User: How can a nanobody grip a site where exposed loop backbone and a tryptophan lie among charged side chains? The target is a winged helix-turn-helix transcriptional regulator from Rhodococcus.

Target sequence: MAYKYEAVATDLQHRMTWNEWAVGDQLPGIHELAAHYAVSPSVVKDAQEVLRKEGFIETRQGRGSFVVSIPEPGDMTLGIRRHLEAIRADLAEARDAVVRAERRLAELSETIV

Starting nanobody: EVKLVESGGGLVQPGGSLRLSCAASGRSLSDYQSGWYRQTPGKQRDLVAGINRKGETYYGDSVKGRFTISRDNTKNTVYLQMNSLKPEDTAVYYCAATYNNRETRTSERYWGQGTQVTVSS

Here is the predicted structure of the unmutated complex.
């Protein structure tokens, strides 16, 4: 038999998996969730403790609970690809700066000779 | 970056149908989980339907069986077919594309500007 807090935790995980709240987002407050699920605030607190123990949320004192991980497997290839794109953009910017500096040196060298 | 533009909202009678479109530019939606959300004044956006990168779909209980989400990767567009509309479906509907980055514990999330759907007799 499933307890109410387990049903709430399962539903919250499901909503997180489908990005109702993405990583970095704040969950609704305990009383708002209690109203949504028609349960007591203590049931919501227990559900949040399940999520916290599993590493999906963290509580920041005075600021509420935040999503830190999503329950679905990540795509390592996409993550790596996105990081490579960012690195290539940084390298292109740095290369442009080097080219500009080399041009200035060449121009100054010609005026001295 | 992904730019999202919703269209297809409007006024419809109860029992009617609408098809929402969310056209994306910039990056391919195939790299993101896409979703439709709706919001009434004074409330948070509620997830209505989602489609992940594998093409699996999710529907909220209040719309299951009436709404269908789909994606056309060649047009870089996500759709929401809404059938058997009820006054309770009245809201601003937003499209979103989300990528969660495990390594940085952050997300990329892009929203459209929203399209109004009004179901009224």
């Amino acid at each position: 038999m499933a307890y109410k807090y387990e049903a709430v935790a399962t539903d919250l995980q499901h909503r997180m998996t489908w990005n109702e709240w993405a990583v970095g987002d704040q969950l609704p407050g305990i009383h708002e969730l209690a109203a949504h699920y028609a349960v007591s605030p203590s049931v919501v607190k227990d559900a949040q403790e399940v999520l916290r123990k599993e590493g999906f949320i963290e509580t920041r004192q005075g600021r509420g609970s935040f999503v830190v991980s999503i329950p679905e497997p990540g795509d390592m290839t996409l993550g790596i690809r996105r990081h490579l794109e960012a690195i290539r953009a940084d390298l292109a910017e740095a290369r442009d700066a080097v080219v500009r500096a080399e041009r200035r040196l060449a121009e100054l060298s010609e005026t001295i000779v | 970056e992904v730019k999202l533009v919703e269209s297809g909202g409007g006024l419809v009678q109860p029992g009617g149908s609408l098809r929402l479109s969310c056209a994306a530019s910039g990056r391919s939606l195939s790299d993101y989980q896409s979703g439709w959300y709706r919001q009434t004044p004074g409330k948070q956006r509620d997830l209505v339907a989602g489609i992940n990168r594998k093409g699996e779909t999710y529907y909220g209980d209040s719309v299951k069986g009436r709404f269908t989400i789909s994606r056309d990767n060649t047009k870089n567009t996500v759709y929401l077919q809404m059938n058997s509309l009820k006054p309770e479906d009245t809201a601003v509907y937003y499209c979103a594309a989300t990528y969660n980055n495990r390594e940085t514990r952050t997300s990329e999330r892009y929203w459209g500007q929203g399209t109004q759907v009004t179901v009224s007799s």

Model: It has to cover nonpolar surface while replacing the hydrogen bonds that buried polar groups would otherwise make with water. All structures here are modelled, and their effects on binding are computed rather than measured. Numbering is sequential along each chain and follows no antibody scheme.

User: The first round makes a binder replacement in CDR2, I to Y at position 51. The isoleucine only grazes target W18. What happens?

Model: The calculation strongly disfavors it, so the starting design remains the current lead. No reliable binding arrangement emerges. The larger ring may disturb the nanobody's own packing.

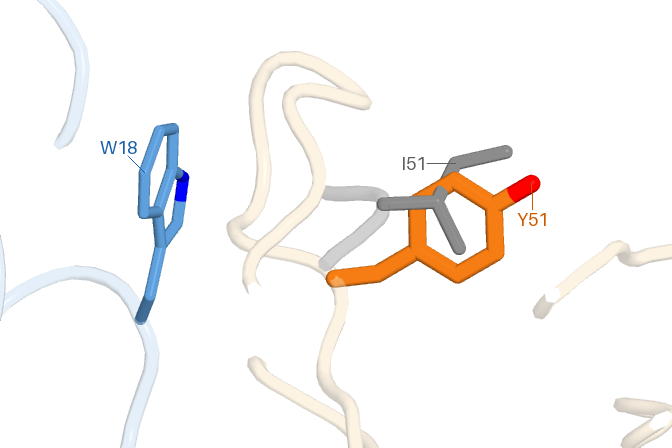
I to Y at position 51 near target W18, with the old side chain gray, the new one orange and target residues blue. Here and below, any dashes link polar atoms that lie close in one sampled model; the text goes by what most predictions agree on, which may be fewer bonds.

User: What about Q to L at position 33? This CDR1 glutamine rests against target W18 and hydrogen-bonds to the backbone of target T17 and W18.

Model: That is disfavored. Leucine still meets the tryptophan but cannot make those hydrogen bonds, which probably explains the result. The binder also shifts, its R102 gaining a salt bridge to target E72 while its R27 loses one to target E85.

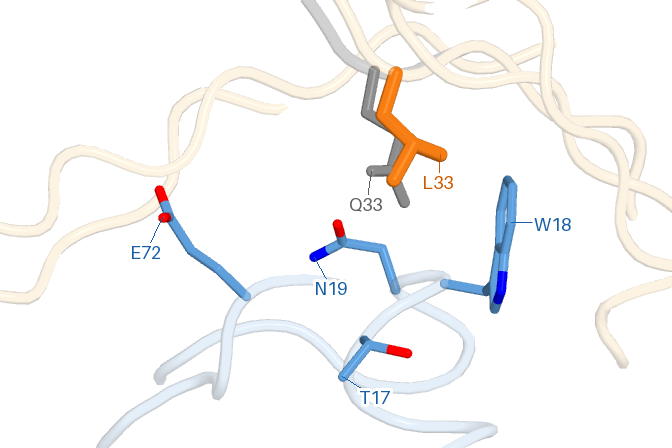
Q to L at position 33, with target T17, W18, N19 and E72.

User: Next come T to F at position 57, N to Y at position 100 and S to V at position 107. Binder T57 brushes target W18. Binder N100 and S107 hydrogen-bond to the target's V23 backbone, and the asparagine also bonds to target N19.

Model: The combination is heavily disfavored, with no dependable placement. Losing the small polar CDR3 side chains is a plausible cause, though no replacement is isolated.

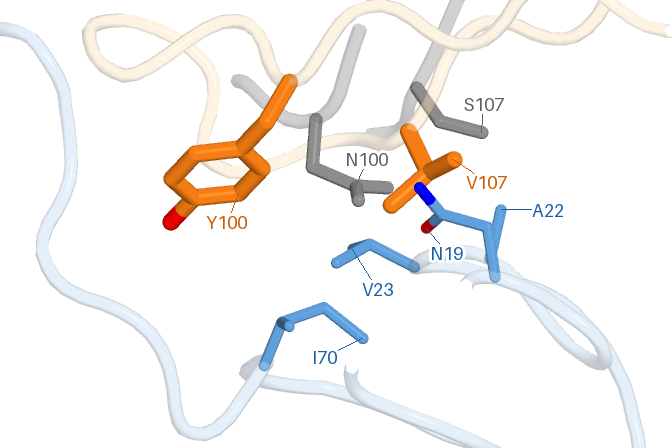
N to Y at position 100 and S to V at position 107, overlaid on the earlier pose near target N19 and V23.

User: Take D to T at position 31, Q to M at position 33 and E to N at position 56. Binder D31 forms a salt bridge with target R81, binder Q33 bonds to target backbone, and binder E56 skims target W18.

Model: The calculation disfavors this set and leaves its contacts uncertain. Giving up the charge pair, the glutamine's amide or both could be responsible.

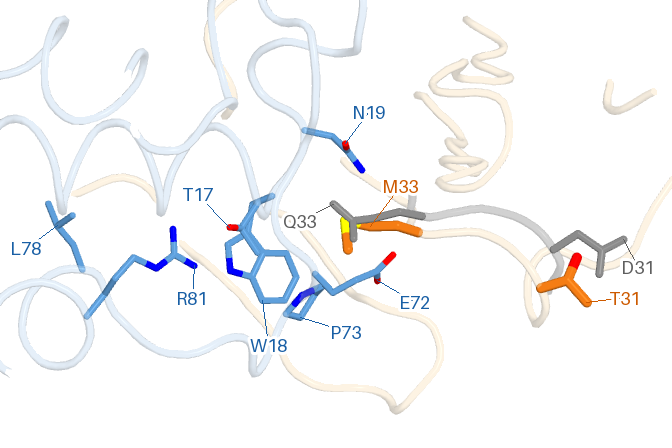
Q to M at position 33 and D to T at position 31, with target T17, W18, L78 and R81.

User: How about N to Q at position 52, N to S at position 101 and R to K at position 105? The old residues respectively lean on target W18, graze target H83 and pair with target E58.

Model: Together they are disfavored. The model settles on no clear arrangement, so the cause is unknown, but preserving polarity and charge appears insufficient when reach and shape change.

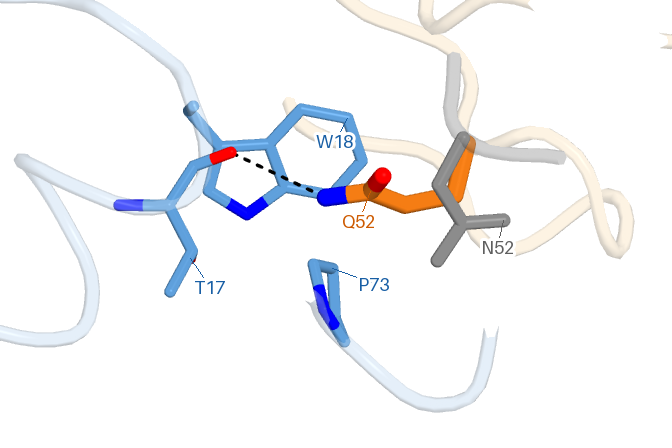
N to Q at position 52, with target T17, W18 and P73.

User: Within CDR3, consider E to G at position 103, S to V at position 107 and E to I at position 108. The originals respectively brush target H83, bond to the target's V23 backbone and form a salt bridge with target R82.

Model: This round is strongly disfavored and yields no trustworthy pose. Branched hydrocarbons can replace neither the hydroxyl nor the charge, and glycine may loosen the loop.

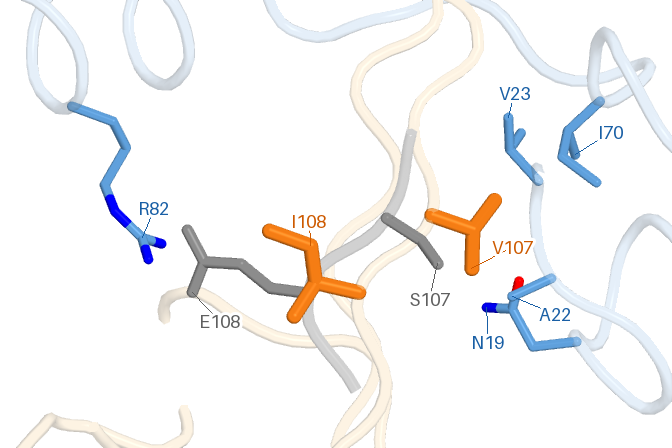
S to V at position 107 and E to I at position 108, overlaid on the earlier pose near target V23 and R82.

User: What does Q to M at position 33 do alone, given the glutamine's backbone bonds to target T17 and W18?

Model: It is disfavored by the calculation. Methionine lies against target W18 and P73, but the hydrogen bonds disappear, as do binder R27's contacts. As with leucine, nonpolar contact seems a poor substitute for the amide.

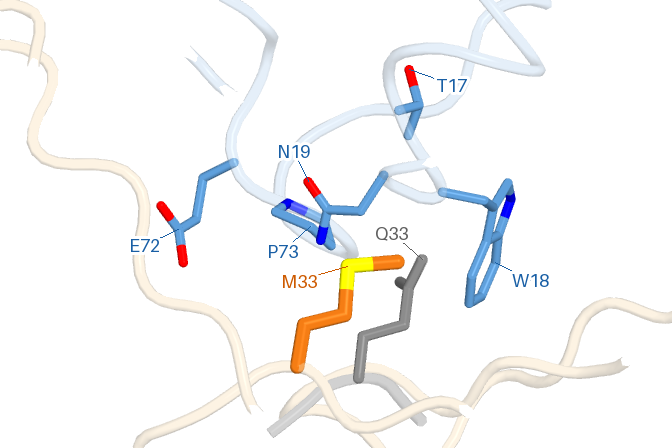
Q to M at position 33, with target T17, W18 and P73.

User: Now L to F at position 29, Q to L at position 33 and E to I at position 108. Binder L29 has no consistent partner, while Q33 bonds to target backbone and E108 pairs with target R82.

Model: The calculation disfavors these by a wide margin, without a reliable pose. Leucine at 33 is already unfavorable alone, and the lost salt bridge or bulkier CDR1 may add to the cost.

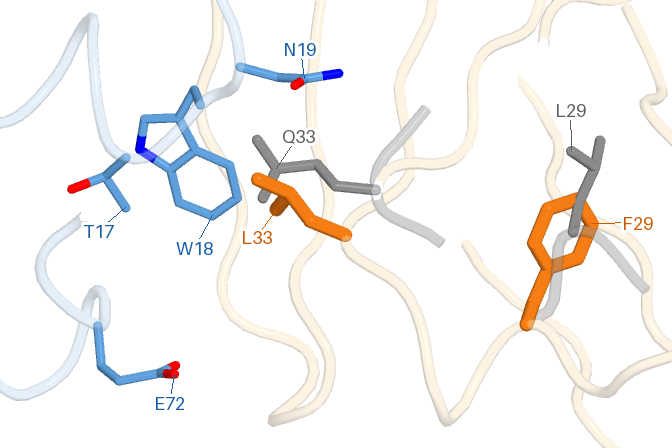
Q to L at position 33 and L to F at position 29, with target T17, W18 and N19.

User: And R to F at position 27, Y to I at position 58 and R to G at position 105? The arginines pair with target E85 and E58 respectively, and the tyrosine lies against target H14 and W18.

Model: These are disfavored, and the new contacts are unresolved. Removing the salt bridges may matter, but their effect cannot be separated from the tyrosine's.

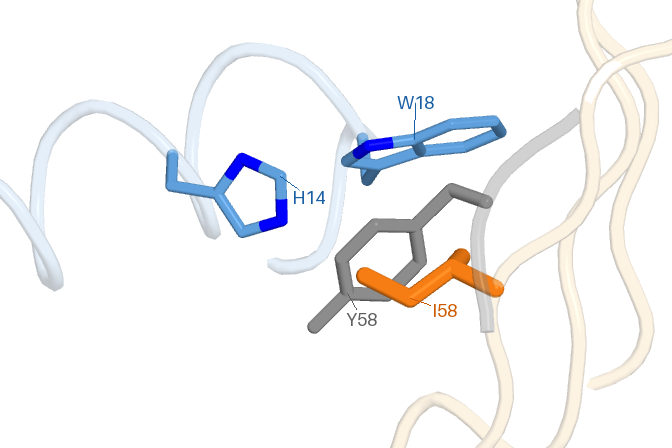
Y to I at position 58, with target H14 and W18.

User: Another round combines R to W at position 27, Y to R at position 32 and T to S at position 98. The old residues respectively pair with target E85, hydrogen-bond to target R82 and touch target N19.

Model: The calculation disfavors it and finds no convincing placement. One possibility is that the new arginine repels target R82.

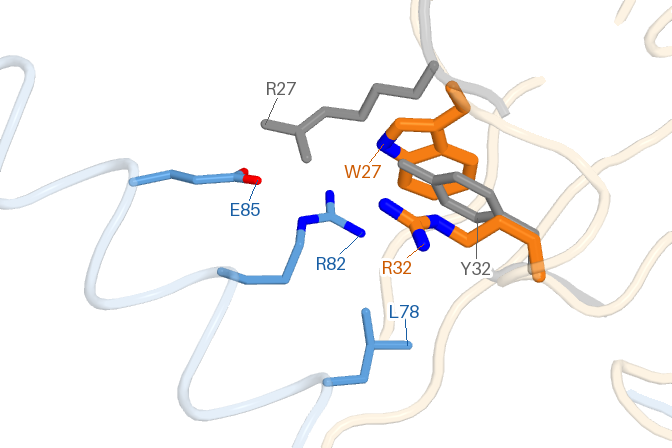
R to W at position 27 and Y to R at position 32, overlaid on the earlier pose near target L78, R82 and E85.

User: What of Q to L at position 33, G to L at position 50 and S to F at position 107? The glutamine and serine bond to target backbone, and the glycine just reaches target W18.

Model: They are heavily disfavored, with no dependable geometry. The set probably sacrifices hydrogen bonds while crowding places occupied by small residues.

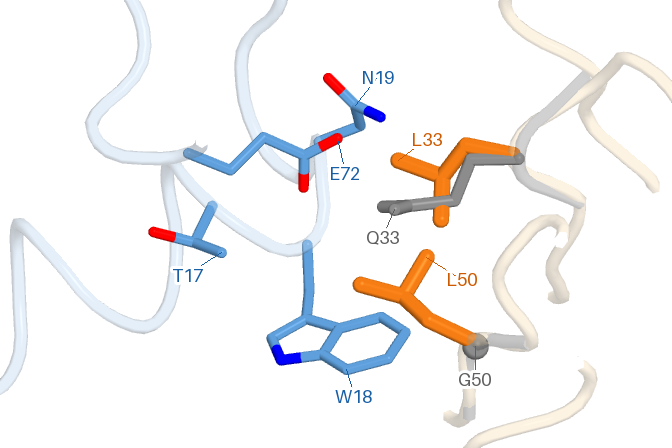
Q to L at position 33 and G to L at position 50, overlaid on the earlier pose near target T17 and W18.

User: How does T to W at position 98 fare? This CDR3 threonine sits against target N19.

Model: It is disfavored, and the starting design is still the current lead. The pose is uncertain, but an indole may be too large for the space beside target N19.

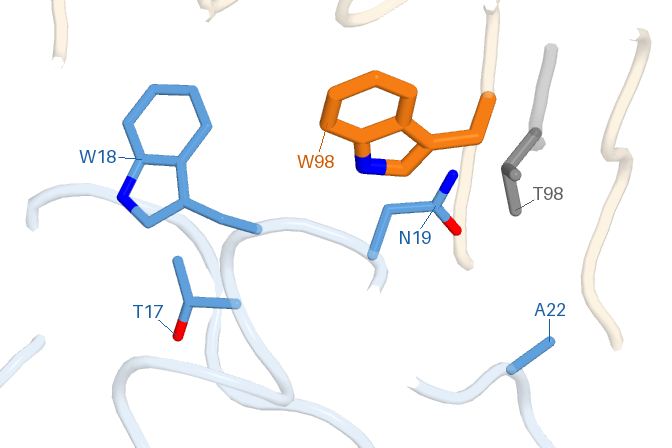
T to W at position 98, with target W18, N19 and A22.

User: And R to N at position 102, where the CDR3 arginine only skims target G74?

Model: This is favored by the calculation and becomes the current lead. The asparagine hydrogen-bonds to target S69 and the target's I70 backbone, and nestles against target P73. A short amide seems to suit this loop. Elsewhere, binder Y99 gains contact with target G74 and D75, while binder Y32 loses its hydrogen bond to target R82.

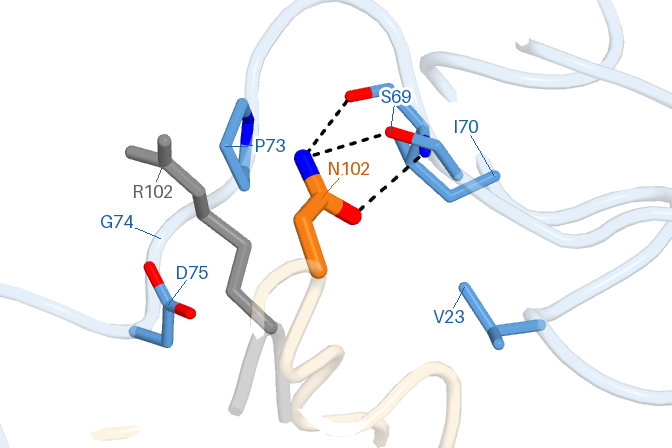
R to N at position 102, with target S69, I70, P73 and G74.

User: With binder N102 carried forward, what about E to D at position 56? The glutamate hardly meets target W18.

Model: The calculation is essentially indifferent, so the replacement is not kept. Aspartate rests against target W18, while binder D46 and L47 lose their contacts with target E20. These small changes may offset one another.

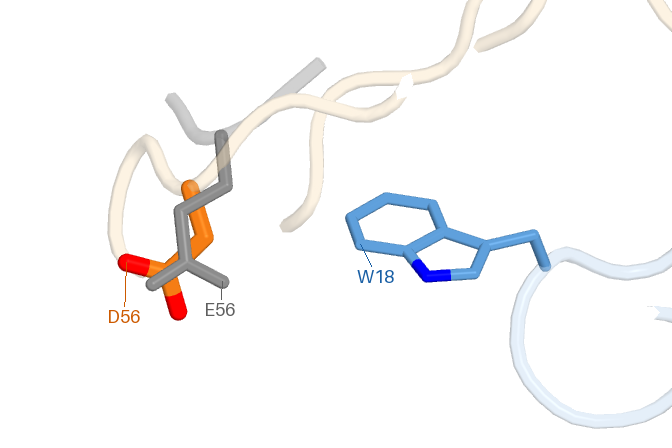
E to D at position 56, with target W18.

User: Next are Q to M at position 33, S to Y at position 107 and R to L at position 109. The originals bond to the backbone of target T17, V23 and N19, respectively.

Model: This set is strongly disfavored, and no clear pose emerges. Disrupting backbone recognition all along this stretch is the likely cause, though each replacement's share is unknown.

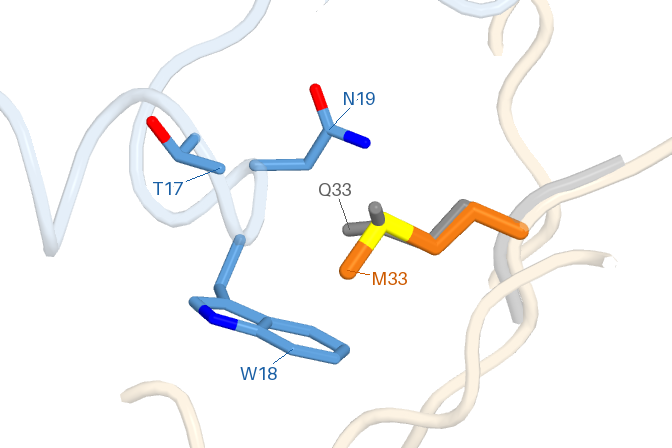
Q to M at position 33, overlaid on the earlier pose near target T17, W18 and N19.

User: In CDR2, consider R to G at position 53, E to D at position 56 and Y to G at position 58. In the current lead, the arginine bonds to the target's G74 backbone, the glutamate grazes target W18, and the tyrosine lies against target H14 and W18.

Model: The calculation strongly favors this combination, and all three enter the current lead. Binder G53 has no consistent partner, D56 brushes target W18 and P73, and G58 skims target H14 and W18. In the binder framework, Y37 moves its hydrogen bond from the backbone of target N19 to that of W18, and the binder's L47 backbone gains a bond to target E20. Trimming CDR2 may let the framework settle better, but the local contacts do not explain the gain, and neither glycine is tested alone.

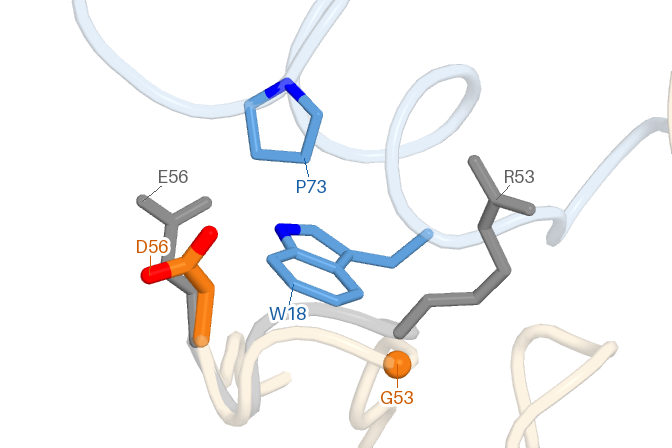
R to G at position 53 and E to D at position 56 near target W18 and P73, with the old binder overlaid on the new pose.

User: What about Y to N at position 59, whose backbone hydrogen-bonds to target H14?

Model: It is neither clearly favored nor disfavored, and the current lead stays. The bond persists, presumably because it needs no particular side chain. New contacts elsewhere, including binder N52 with target E72, bring no evident net benefit.

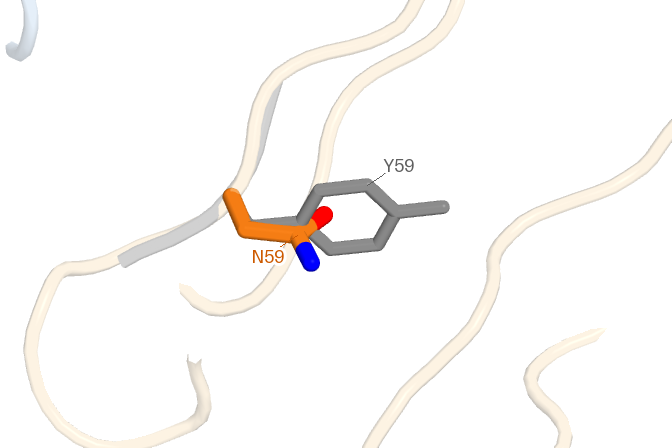
Y to N at position 59, with the old binder overlaid on the new pose.

User: And N to M at position 100? The asparagine bonds to target N19 and the target's V23 backbone, and touches target V23 and I70.

Model: The calculation disfavors it. Methionine retains only the contact with target I70, and binder Q33 loses its bond to target N19. The amide probably supports a shared polar network.

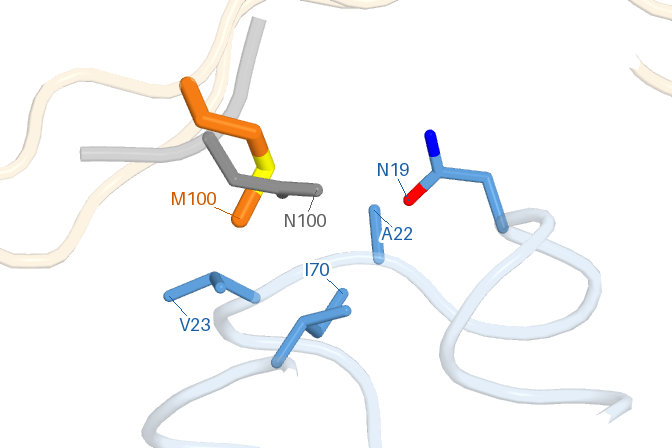
N to M at position 100, with target N19, V23 and I70.

User: What happens with N to R at position 102? The asparagine bonds to target S69 and the target's I70 backbone.

Model: That is strongly disfavored. Arginine keeps the bond to target S69 but loses the close packing there and the backbone bond. Binder Q33 also loses its bond to target T17, and binder R109 its salt bridge to target D25. The shorter amide again appears to fit better.

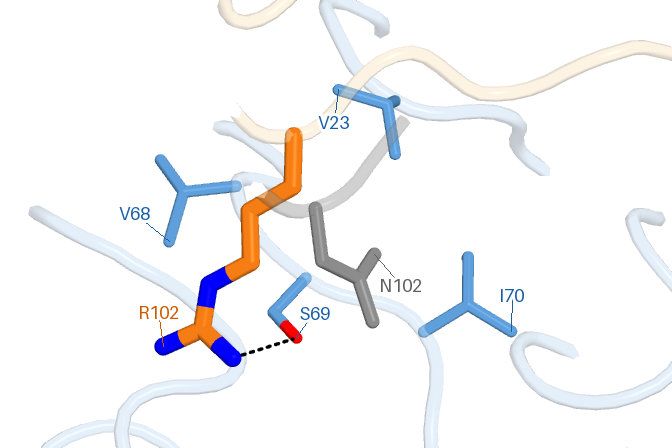
N to R at position 102, with target V68, S69 and I70.

User: Which design comes out best overall?

Model: The current lead, which the calculation strongly favors over the start. It carries R to G at position 53, E to D at position 56, Y to G at position 58 and R to N at position 102. Its interface is confidently predicted, though real binding is untested.

Final nanobody: EVKLVESGGGLVQPGGSLRLSCAASGRSLSDYQSGWYRQTPGKQRDLVAGINGKGDTGYGDSVKGRFTISRDNTKNTVYLQMNSLKPEDTAVYYCAATYNNNETRTSERYWGQGTQVTVSS

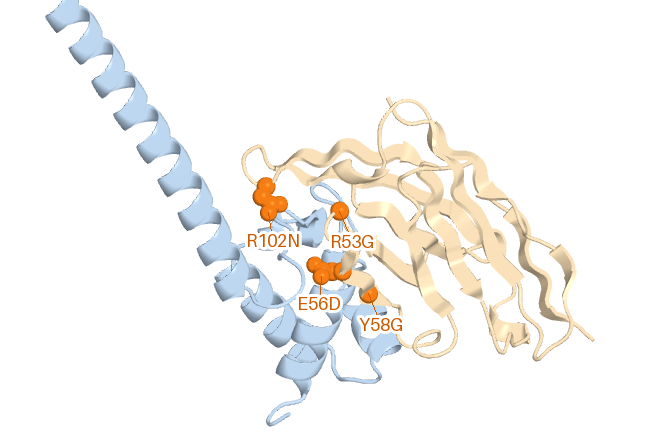
The whole final complex, with the target pale blue, the binder pale orange and side chains that differ from the start as orange spheres.

User: So what does this target want from a binder?

Model: The predictions favor polar side chains that reach its exposed backbone. The clearest cases are binder amides: Q33 at target T17 and N19, N100 at target N19 and V23, and N102 at target S69 and I70. Binder S107 and R109 add backbone bonds, and binder R105 and R109 pair with target E58 and D25, although these positions are only altered in combinations.

Around target W18 and E20, the predictions favor an arrangement with binder Y37 and L47 in contact and CDR2 trimmed at positions 53, 56 and 58 together. They argue against hydrophobic replacements for the amides at binder positions 33 and 100, arginine at 102, and large aromatic rings at 51 or 98.